Client: What surface of the target does this binder cover?

Consultant: A stretch of neighbouring helices and the loops beside them, part greasy and part charged. The target is a DUF5615 family PIN-like protein from Synechococcus elongatus, and the binder is a nanobody.

Client: Here are the starting sequences, each numbered straight along its chain.

Target: MKLLIDENLSPLLAQYAEQRRGYIAEAVHNIGFKRTSDEEIFAYAITHQQVVVTINYKDFLYLAQRLDPHPGVIVIREAGLSRSQQWERLDAALEYLEDLGTDLINQILEVKGIAEFRILQIPPL
Starting binder: EVQLLESGGGLVQPGGSLRLSCAASGRTFSILAMAWFRQAPGKERELVSEIFSSGNTFYADSVKGRFTISRDNSKNTLYLQMNSLKPEDTAVYYCNAVVEEGGRLLEYWGQGTLVTVSS

In silico complex, binder last:
């Protein structure tokens, strides 16, 4: 599983995911795009086979409903998180997915707290 | 539906140049991104370069400074200018598009064009 960290999250999350958990990860901040829409971010993730990590639930839910297949989305639902708190949520989410032993193809993982997760099949089966 | 047709592949000497083209055709679509992938014998398909409707571009490290992606929006045609070609650039090159069609996001692939870089 490869990760793409959206603009609204710290780019250090990509670095931490690589260094601390061994994931291939990239941050949108570091690819040098200007005036990027959520649609373009999702298109980038598709061609790079990346799971998007974002706080923008509504926009990415809408995009995921319209695409089959997609690599998956991780949505951090809590607002106002510090950089370290963002990592705590992503770290916990990655551990949860590792324990399940599954990919996120056509799924959204909602991270509602450090130990509160929900997986949605989007689009539905 | 969208159809992608690549052209411009062939045999070229090291240090030479080629220009690949990919024509997109079909009804009622908006292209969000077009890309070139390549697959060398015995290797996995890899992303070479990508251009988005915004004009943003991506290049794999192995081709930066040598390859230039561009798009003619009036013709829905994608180009890849390949300069300073090396034997390791030998591969089948595939056109890819991510489109919005009827409110859906869909990914399309071409059939590929062979590029051979050899003395």
């Amino acid at each position: 599983m490869k990760l793409l960290i959206d603009e609204n999250l710290s780019p250090l999350l990509a670095q931490y995911a690589e260094q601390r958990r061994g994931y291939i990860a990239e941050a949108v901040h570091n690819i040098g795009f200007k005036r990027t829409s959520d649609e373009e971010i999702f298109a980038y993730a598709i061609t790079h086979q990346q799971v998007v990590v974002t706080i923008n639930y509504k926009d990415f839910l809408y995009l995921a409903q319209r695409l089959d297949p997609h690599p998956g989305v991780i949505v951090i639902r809590e607002a106002g998180l510090s950089r370290s708190q963002q990592w705590e949520r992503l770290d916990a989410a990655l551990e949860y997915l590792e324990d399940l032993g599954t990919d996120l193809i056509n799924q959204i993982l909602e991270v509602k707290g450090i130990a509160e997760f929900r997986i949605l099949q989007i689009p539905p089966l | 539906e969208v159809q992608l047709l690549e052209s411009g592949g062939g045999l070229v000497q090291p240090g030479g140049s080629l220009r690949l083209s990919c024509a997109a055709s079909g009804r009622t679509f908006s292209i969000l991104a077009m890309a070139w992938f390549r697959q060398a014998p015995g290797k996995e398909r890899e992303l070479v370069s990508e251009i988005f409707s915004s004009g943003n571009t991506f290049y794999a490290d192995s081709v930066k400074g040598r390859f230039t992606i561009s798009r003619d929006n009036s013709k829905n045609t994608l180009y890849l200018q390949m300069n300073s070609l090396k034997p390791e650039d030998t591969a089948v090159y595939y056109c890819n598009a991510v489109v919005e069609e009827g409110g859906r996001l869909l990914e399309y692939w071409g059939q590929g064009t062979l590029v051979t870089v050899s003395s």

Consultant: On the target, the helices contribute E39, E40, A43, Y44, I46, T47, H48, L63 and R66, and the loops add G32, F33, K34, T36, L67 and D68. On the binder, CDR2 does much of the work. F52 packs against F33, E40, A43 and Y44, S54 hydrogen-bonds to E40, and N56 packs on F33 and bonds to the backbone of K34. CDR3 adds V98 on A43 and contacts with R66, while framework residues F37 and L47 lie against T47 and H48. Structures and binding effects here are all computed predictions, not measurements.

Client: Take E to L at position 100, in CDR3. The glutamate forms a salt bridge with the target's R66.

Consultant: The mutation is predicted to be beneficial, so L100 enters the current lead. The salt bridge goes, and L100 only grazes E39 of the target. Elsewhere, binder residues L32, L47 and R104 gain packing on E39, T47 and R66. Perhaps removing an acid from the neighbourhood of acidic E39 outweighs the lost bridge.

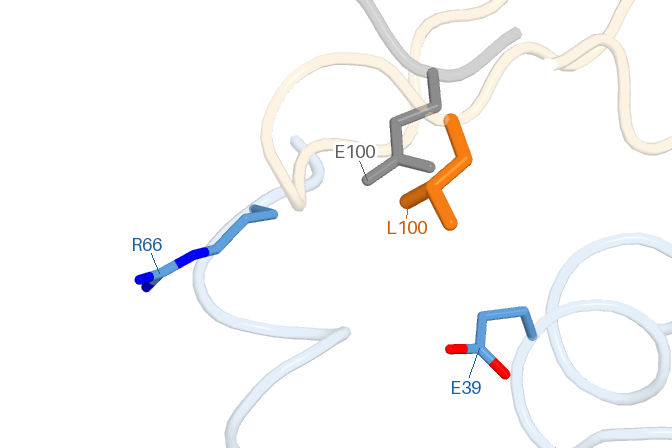
E to L at position 100, with the old side chain in gray, the new one in orange and target residues E39 and R66 in blue. These views use one predicted model apiece and draw its polar contacts as dashes; the text goes by what most predictions agree on, which may be fewer bonds.

Client: Next, three CDR2 mutations together: E to R at position 50, F to K at 52 and N to D at 56. E50 bonds to and packs on T47; F52 and N56 have the contacts you described.

Consultant: This variant is predicted to be strongly deleterious, and the current lead stands. The model finds no placement it trusts, so new contacts can't be read. Lysine is a poor stand-in for an aromatic ring on a greasy patch, but the three effects can't be separated.

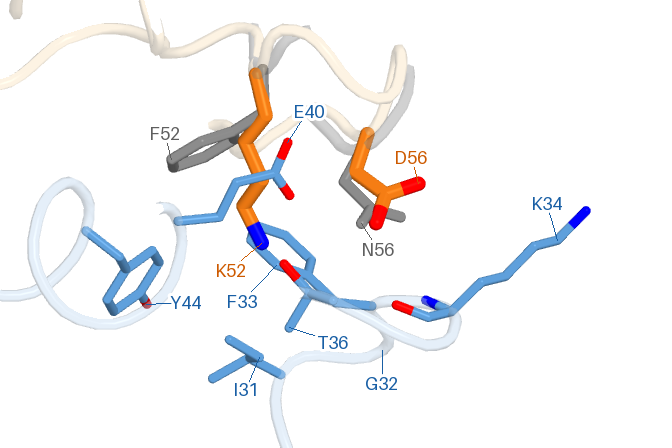
F to K at position 52 and N to D at position 56, laid onto the earlier design's pose near target residues F33, K34, E40 and Y44.

Client: And V to I at position 98, in CDR3, where valine packs on A43?

Consultant: It is predicted to be beneficial, and I98 joins the lead. Isoleucine keeps A43 and adds I46, while L32 also reaches A43. The likely reason is size: a slightly larger greasy side chain covers more of a greasy patch.

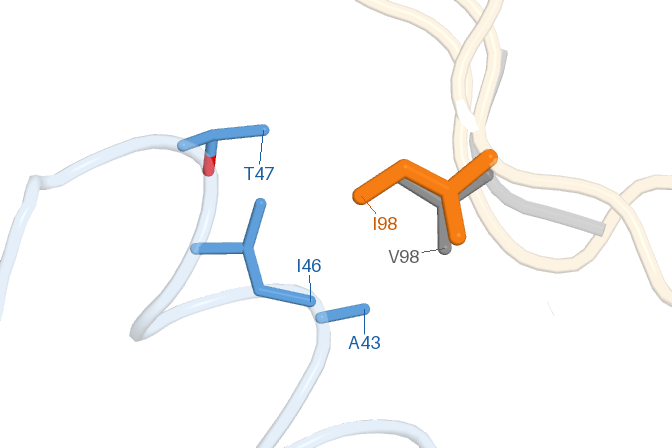
V to I at position 98, beside target residues A43, I46 and T47.

Client: Now T to I at position 57 in CDR2, with L to P at 100. T57 just brushes F33, and L100 has no lasting contact.

Consultant: The pair is predicted to be deleterious, and neither is kept. I57 still only brushes F33, P100 grazes E39, and L105 gains packing on E39. These contacts don't explain the loss; proline's rigidity may disturb the loop, though nothing isolates it.

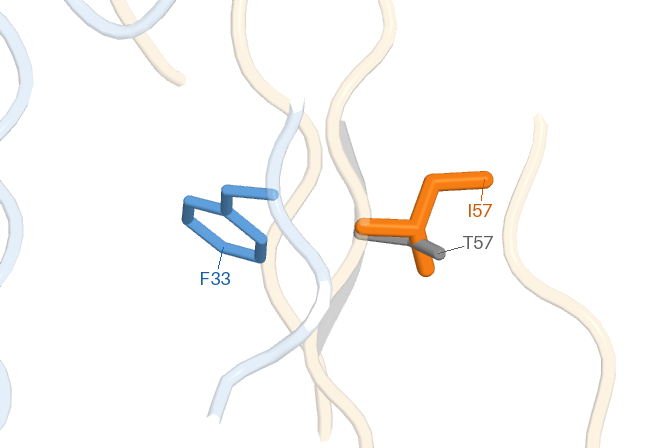
T to I at position 57, near target residue F33.

Client: What of N to S at position 56, I to L at 98 and G to E at 103? N56 holds F33 and the K34 backbone, I98 packs on A43 and I46, and the backbone of G103 bonds to R66.

Consultant: Together they are predicted to be strongly deleterious, so the lead is unchanged. No dependable pose emerges. Serine is shorter than asparagine and may not reach the K34 backbone, but the blame can't be divided.

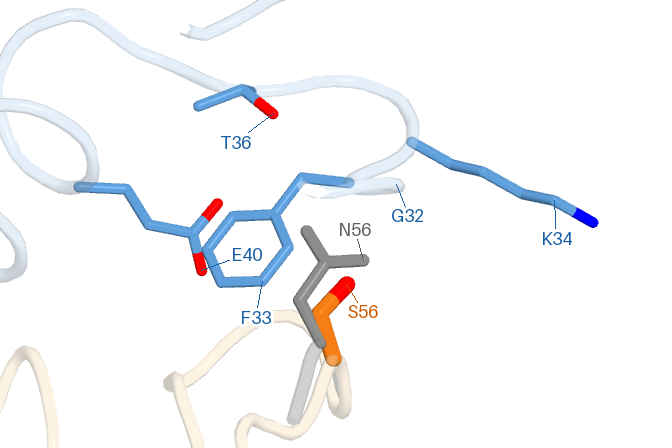
N to S at position 56, laid onto the earlier design's pose near target residues F33, K34 and E40.

Client: Then A to V at position 33 in CDR1, plus E to M at 107 in CDR3. A33 touches nothing steadily, and E107 skims I46.

Consultant: This variant is predicted to be beneficial, and both mutations are carried forward. V33 now skims A43, and M107 still skims I46. E50 gains a hydrogen bond to H48 but loses its packing on T47. Greasier side chains near A43 and I46 may suit the surface, though the two shares are unknown.

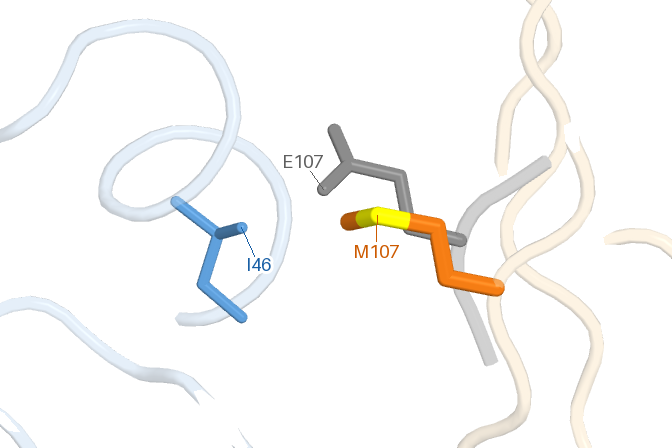
E to M at position 107, near target residue I46.

Client: Consider S to R at position 53 in CDR2, with R to K at 104 and L to F at 106 in CDR3. S53 lightly touches E40, R104 lightly touches R66, and L106 has no steady partner.

Consultant: The trio is predicted to be beneficial and becomes part of the lead. R53 still touches E40 only lightly, K104 packs on Q65 and R66, and F106 packs on R66. L100 now packs on E39, and the backbone of G102 bonds to Y62. The backbone bond of L105 moves from R66 to L63, and L32 leaves A43. An aromatic ring can lie well against arginine, which may favour F106, but the gain belongs to the set.

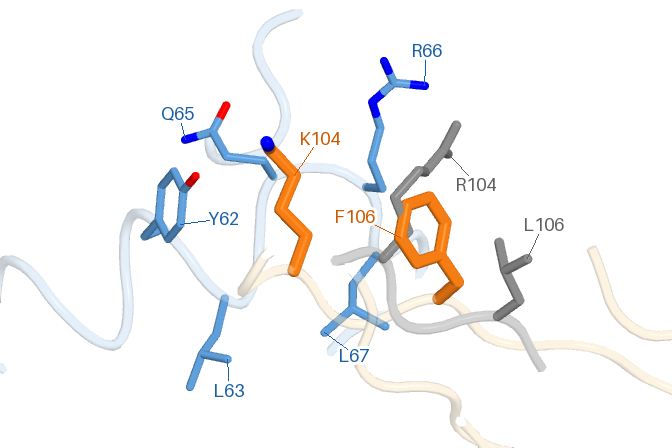
R to K at position 104 and L to F at position 106, around target residues Y62, L63, Q65 and R66.

Client: How about L to V at position 32 in CDR1, N to E at 56 and I to N at 98? L32 packs on E39 and E40; N56 and I98 keep their earlier contacts.

Consultant: That variant is predicted to be strongly deleterious, and the lead holds. Again the model commits to no pose. A polar asparagine looks ill suited to the greasy spot by A43 and I46, yet any of the three could be responsible.

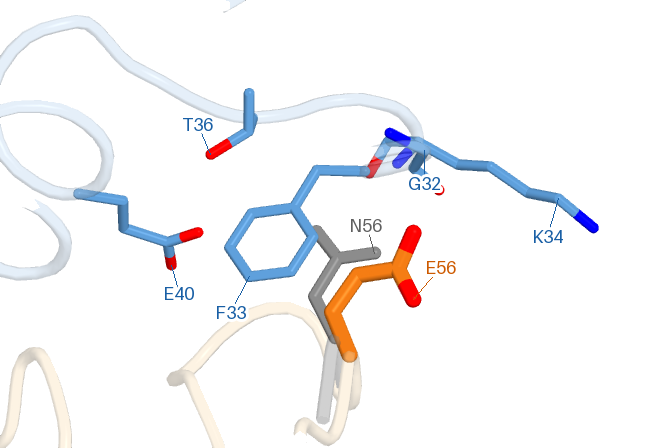
N to E at position 56, laid onto the earlier design's pose near target residues F33, K34 and E40.

Client: G to R at position 102, in CDR3, alone? The glycine's backbone bonds to Y62.

Consultant: It is predicted to be neutral, and it isn't adopted. R102 has no steady target contact, and the bond to Y62 is gone. That bond therefore seems dispensable.

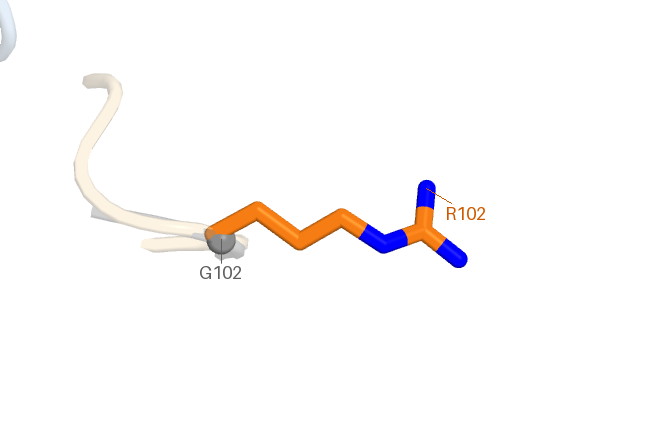
G to R at position 102, with no target residue close enough to show.

Client: Three in CDR3, then: L to F at position 100, G to R at 103 and F to I at 106. L100 packs on E39, G103 grazes Y62 and L63, and F106 packs on R66.

Consultant: They are predicted to be deleterious as a group, and the lead stays put. F100 has no steady contact, and I106 only grazes L67. The backbone of R103 bonds to R66, but its positive charge sits close to that arginine. L32 regains A43 and the L105 backbone returns to R66, while K104 loses Q65. Repulsion between the two arginines is a plausible cause, not an isolated one.

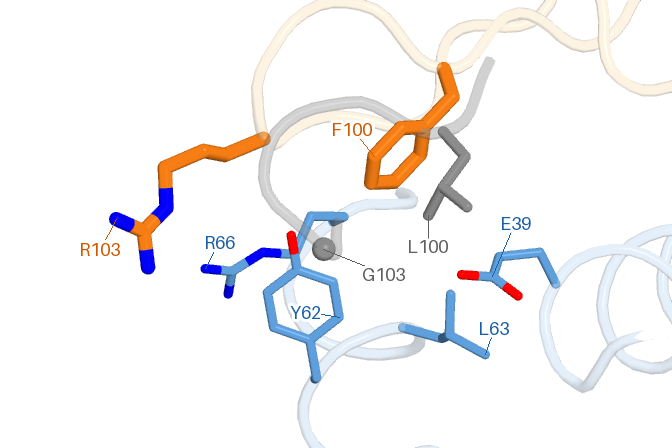
L to F at position 100 and G to R at position 103, near target residues E39, Y62, L63 and R66.

Client: I to L at position 98, G to D at 102 and L to E at 105? L105 packs on F42, L63 and L67 and bonds backbone to backbone with L63; I98 still packs on A43 and I46, and G102 on the lead bonds to Y62.

Consultant: This one is predicted to be strongly deleterious and is dropped. L98 keeps only A43, D102 has no steady contact, and E105 packs on L67, D68 and P69. F37 and L47 both lose T47, and S54 loses its backbone bond to E40. Placing an acid beside acidic D68 probably hurts, though the three mutations remain entangled.

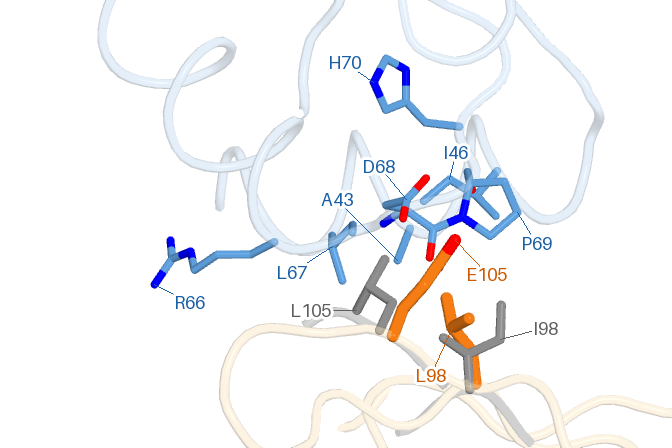
L to E at position 105 and I to L at position 98, with the old binder laid onto the new pose near target residues A43, I46, L67 and D68.

Client: L to R at position 100, by itself? The leucine packs on E39.

Consultant: It is predicted to be neutral, so L100 stays. R100 forms a salt bridge with E39, as opposite charges allow. But K104 loses Q65, L105 loses F42 and G102 loses Y62, which may cancel the gain.

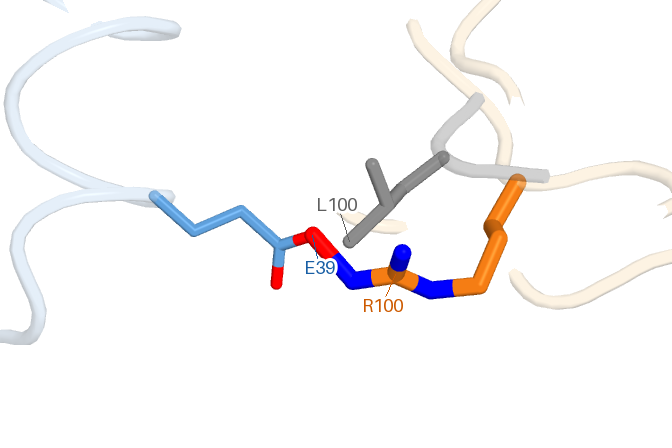
L to R at position 100, with the old binder laid onto the new pose beside target residue E39.

Client: And F to T at position 52 alone, giving up the ring on F33, E40, A43 and Y44?

Consultant: It is predicted to be strongly deleterious, and F52 remains. The model has no trustworthy pose for it. With nothing else changed, the loss belongs to this position: threonine is probably too small and too polar to replace the ring.

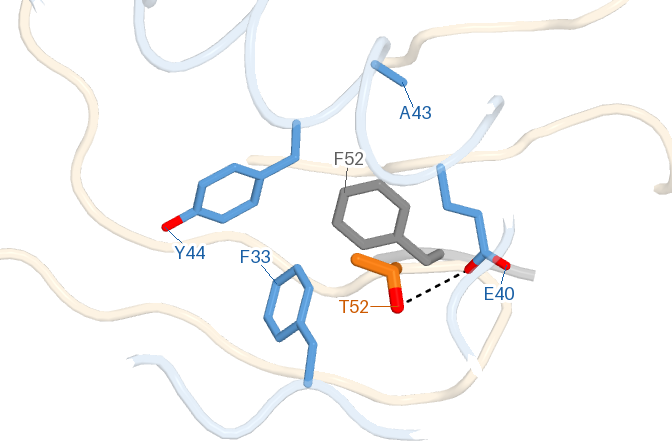
F to T at position 52, near target residues F33, E40, A43 and Y44.

Client: S to E at position 54, N to Y at 56 and I to Y at 98? S54 bonds to E40 through both backbone and side chain, and the other two have their usual contacts.

Consultant: The combination is predicted to be strongly deleterious, leaving the lead as it was. No reliable pose results. Glutamate at 54 would face acidic E40, a likely repulsion, but the other two changes could matter as much.

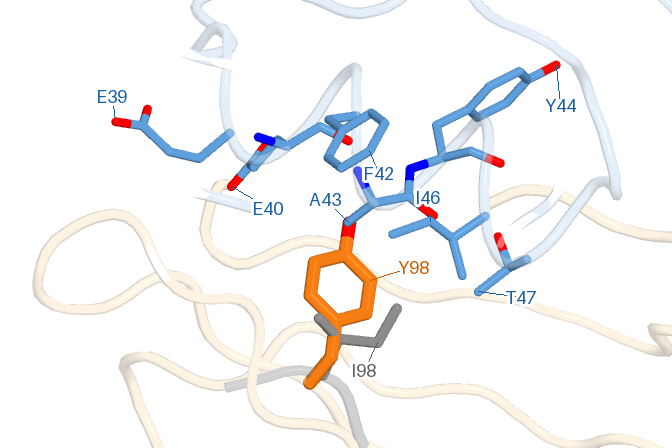
I to Y at position 98, laid onto the earlier design's pose near target residues A43, I46 and T47.

Client: F to Y at position 58 in CDR2, with G to N at 103 and L to Y at 105? F58 packs on H48, G103 grazes Y62 and L63, and L105 has the contacts you listed.

Consultant: This variant is predicted to be beneficial, and all three mutations are kept. Y58 still packs on H48, and N103 grazes R66. Y105 hydrogen-bonds to E39, packs on E39, L63, R66 and L67, and pairs its backbone with R66. R53 gains a salt bridge with E39, and I98 trades I46 for L67. Tyrosine can both pack and hydrogen-bond, which may suit this mixed surface, though the three weren't separated.

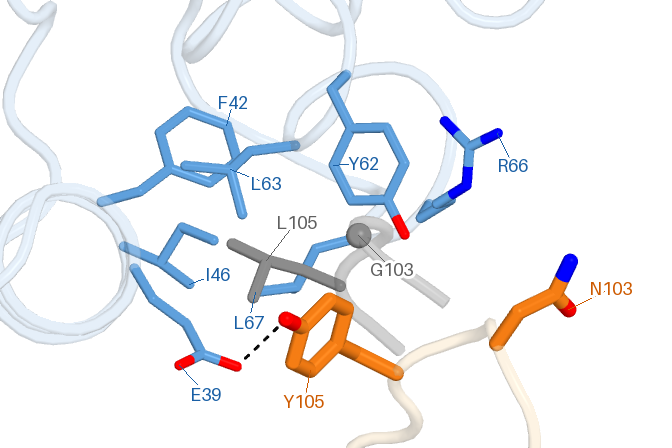
L to Y at position 105 and G to N at position 103, around target residues E39, L63, R66 and L67.

Client: Lastly, F to Y at position 52, N to Y at 56 and T to S at 57, all in CDR2, with their contacts unchanged so far?

Consultant: The set is predicted to be deleterious and isn't adopted. Y52 keeps the packing of F52 and adds a bond to the backbone of Y44. Y56 packs on I31, G32 and F33 but gives up the bond to the K34 backbone, and S57 loses its light touch on F33. That lost bond may be the cost, though the variant can't prove it.

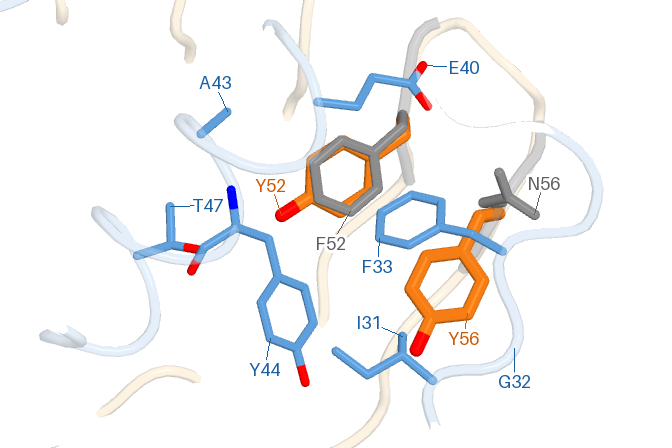
F to Y at position 52 and N to Y at position 56, near target residues G32, F33, A43 and Y44.

Client: So which design finishes best?

Consultant: The lead carrying Y58, N103 and Y105 on top of the earlier gains. It is predicted to bind far better than the starting design.

Final binder: EVQLLESGGGLVQPGGSLRLSCAASGRTFSILVMAWFRQAPGKERELVSEIFRSGNTYYADSVKGRFTISRDNSKNTLYLQMNSLKPEDTAVYYCNAIVLEGNKYFMYWGQGTLVTVSS

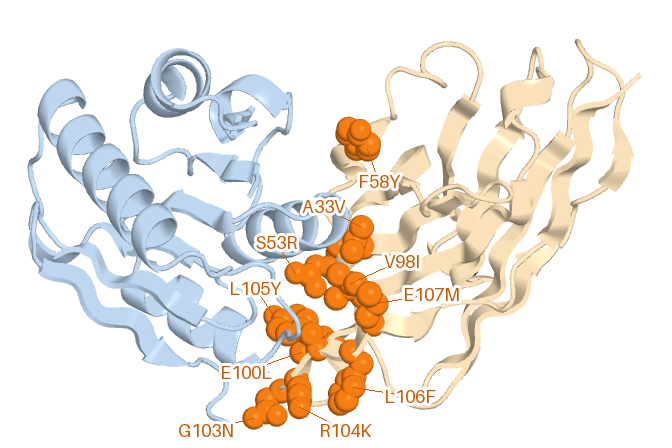
The whole final complex, with the target in pale blue, the binder in pale orange and the changed side chains as orange spheres.

Client: What does this target want from a binder, then?

Consultant: The predictions favor an aromatic ring at 52 above all: threonine alone there is strongly deleterious. At 98 they favor isoleucine over valine against A43; leucine, asparagine and tyrosine appear only in failed combinations, so those are cautions. Keep N56, which holds F33 and the K34 backbone, and S54, which bonds to E40; every variant that changes either is deleterious, but always alongside other mutations.

Around E39 and R66, match the charges. At 100, leucine is favored over glutamate, and arginine does no better than leucine. Tyrosine at 105 and arginine at 53 both engage E39 in the final design, though each arrived with other mutations. Avoid an acid at 105, near D68, and be wary of an arginine at 103, near R66; both warnings come from combined variants. Position 102 tolerates arginine but gains nothing from it.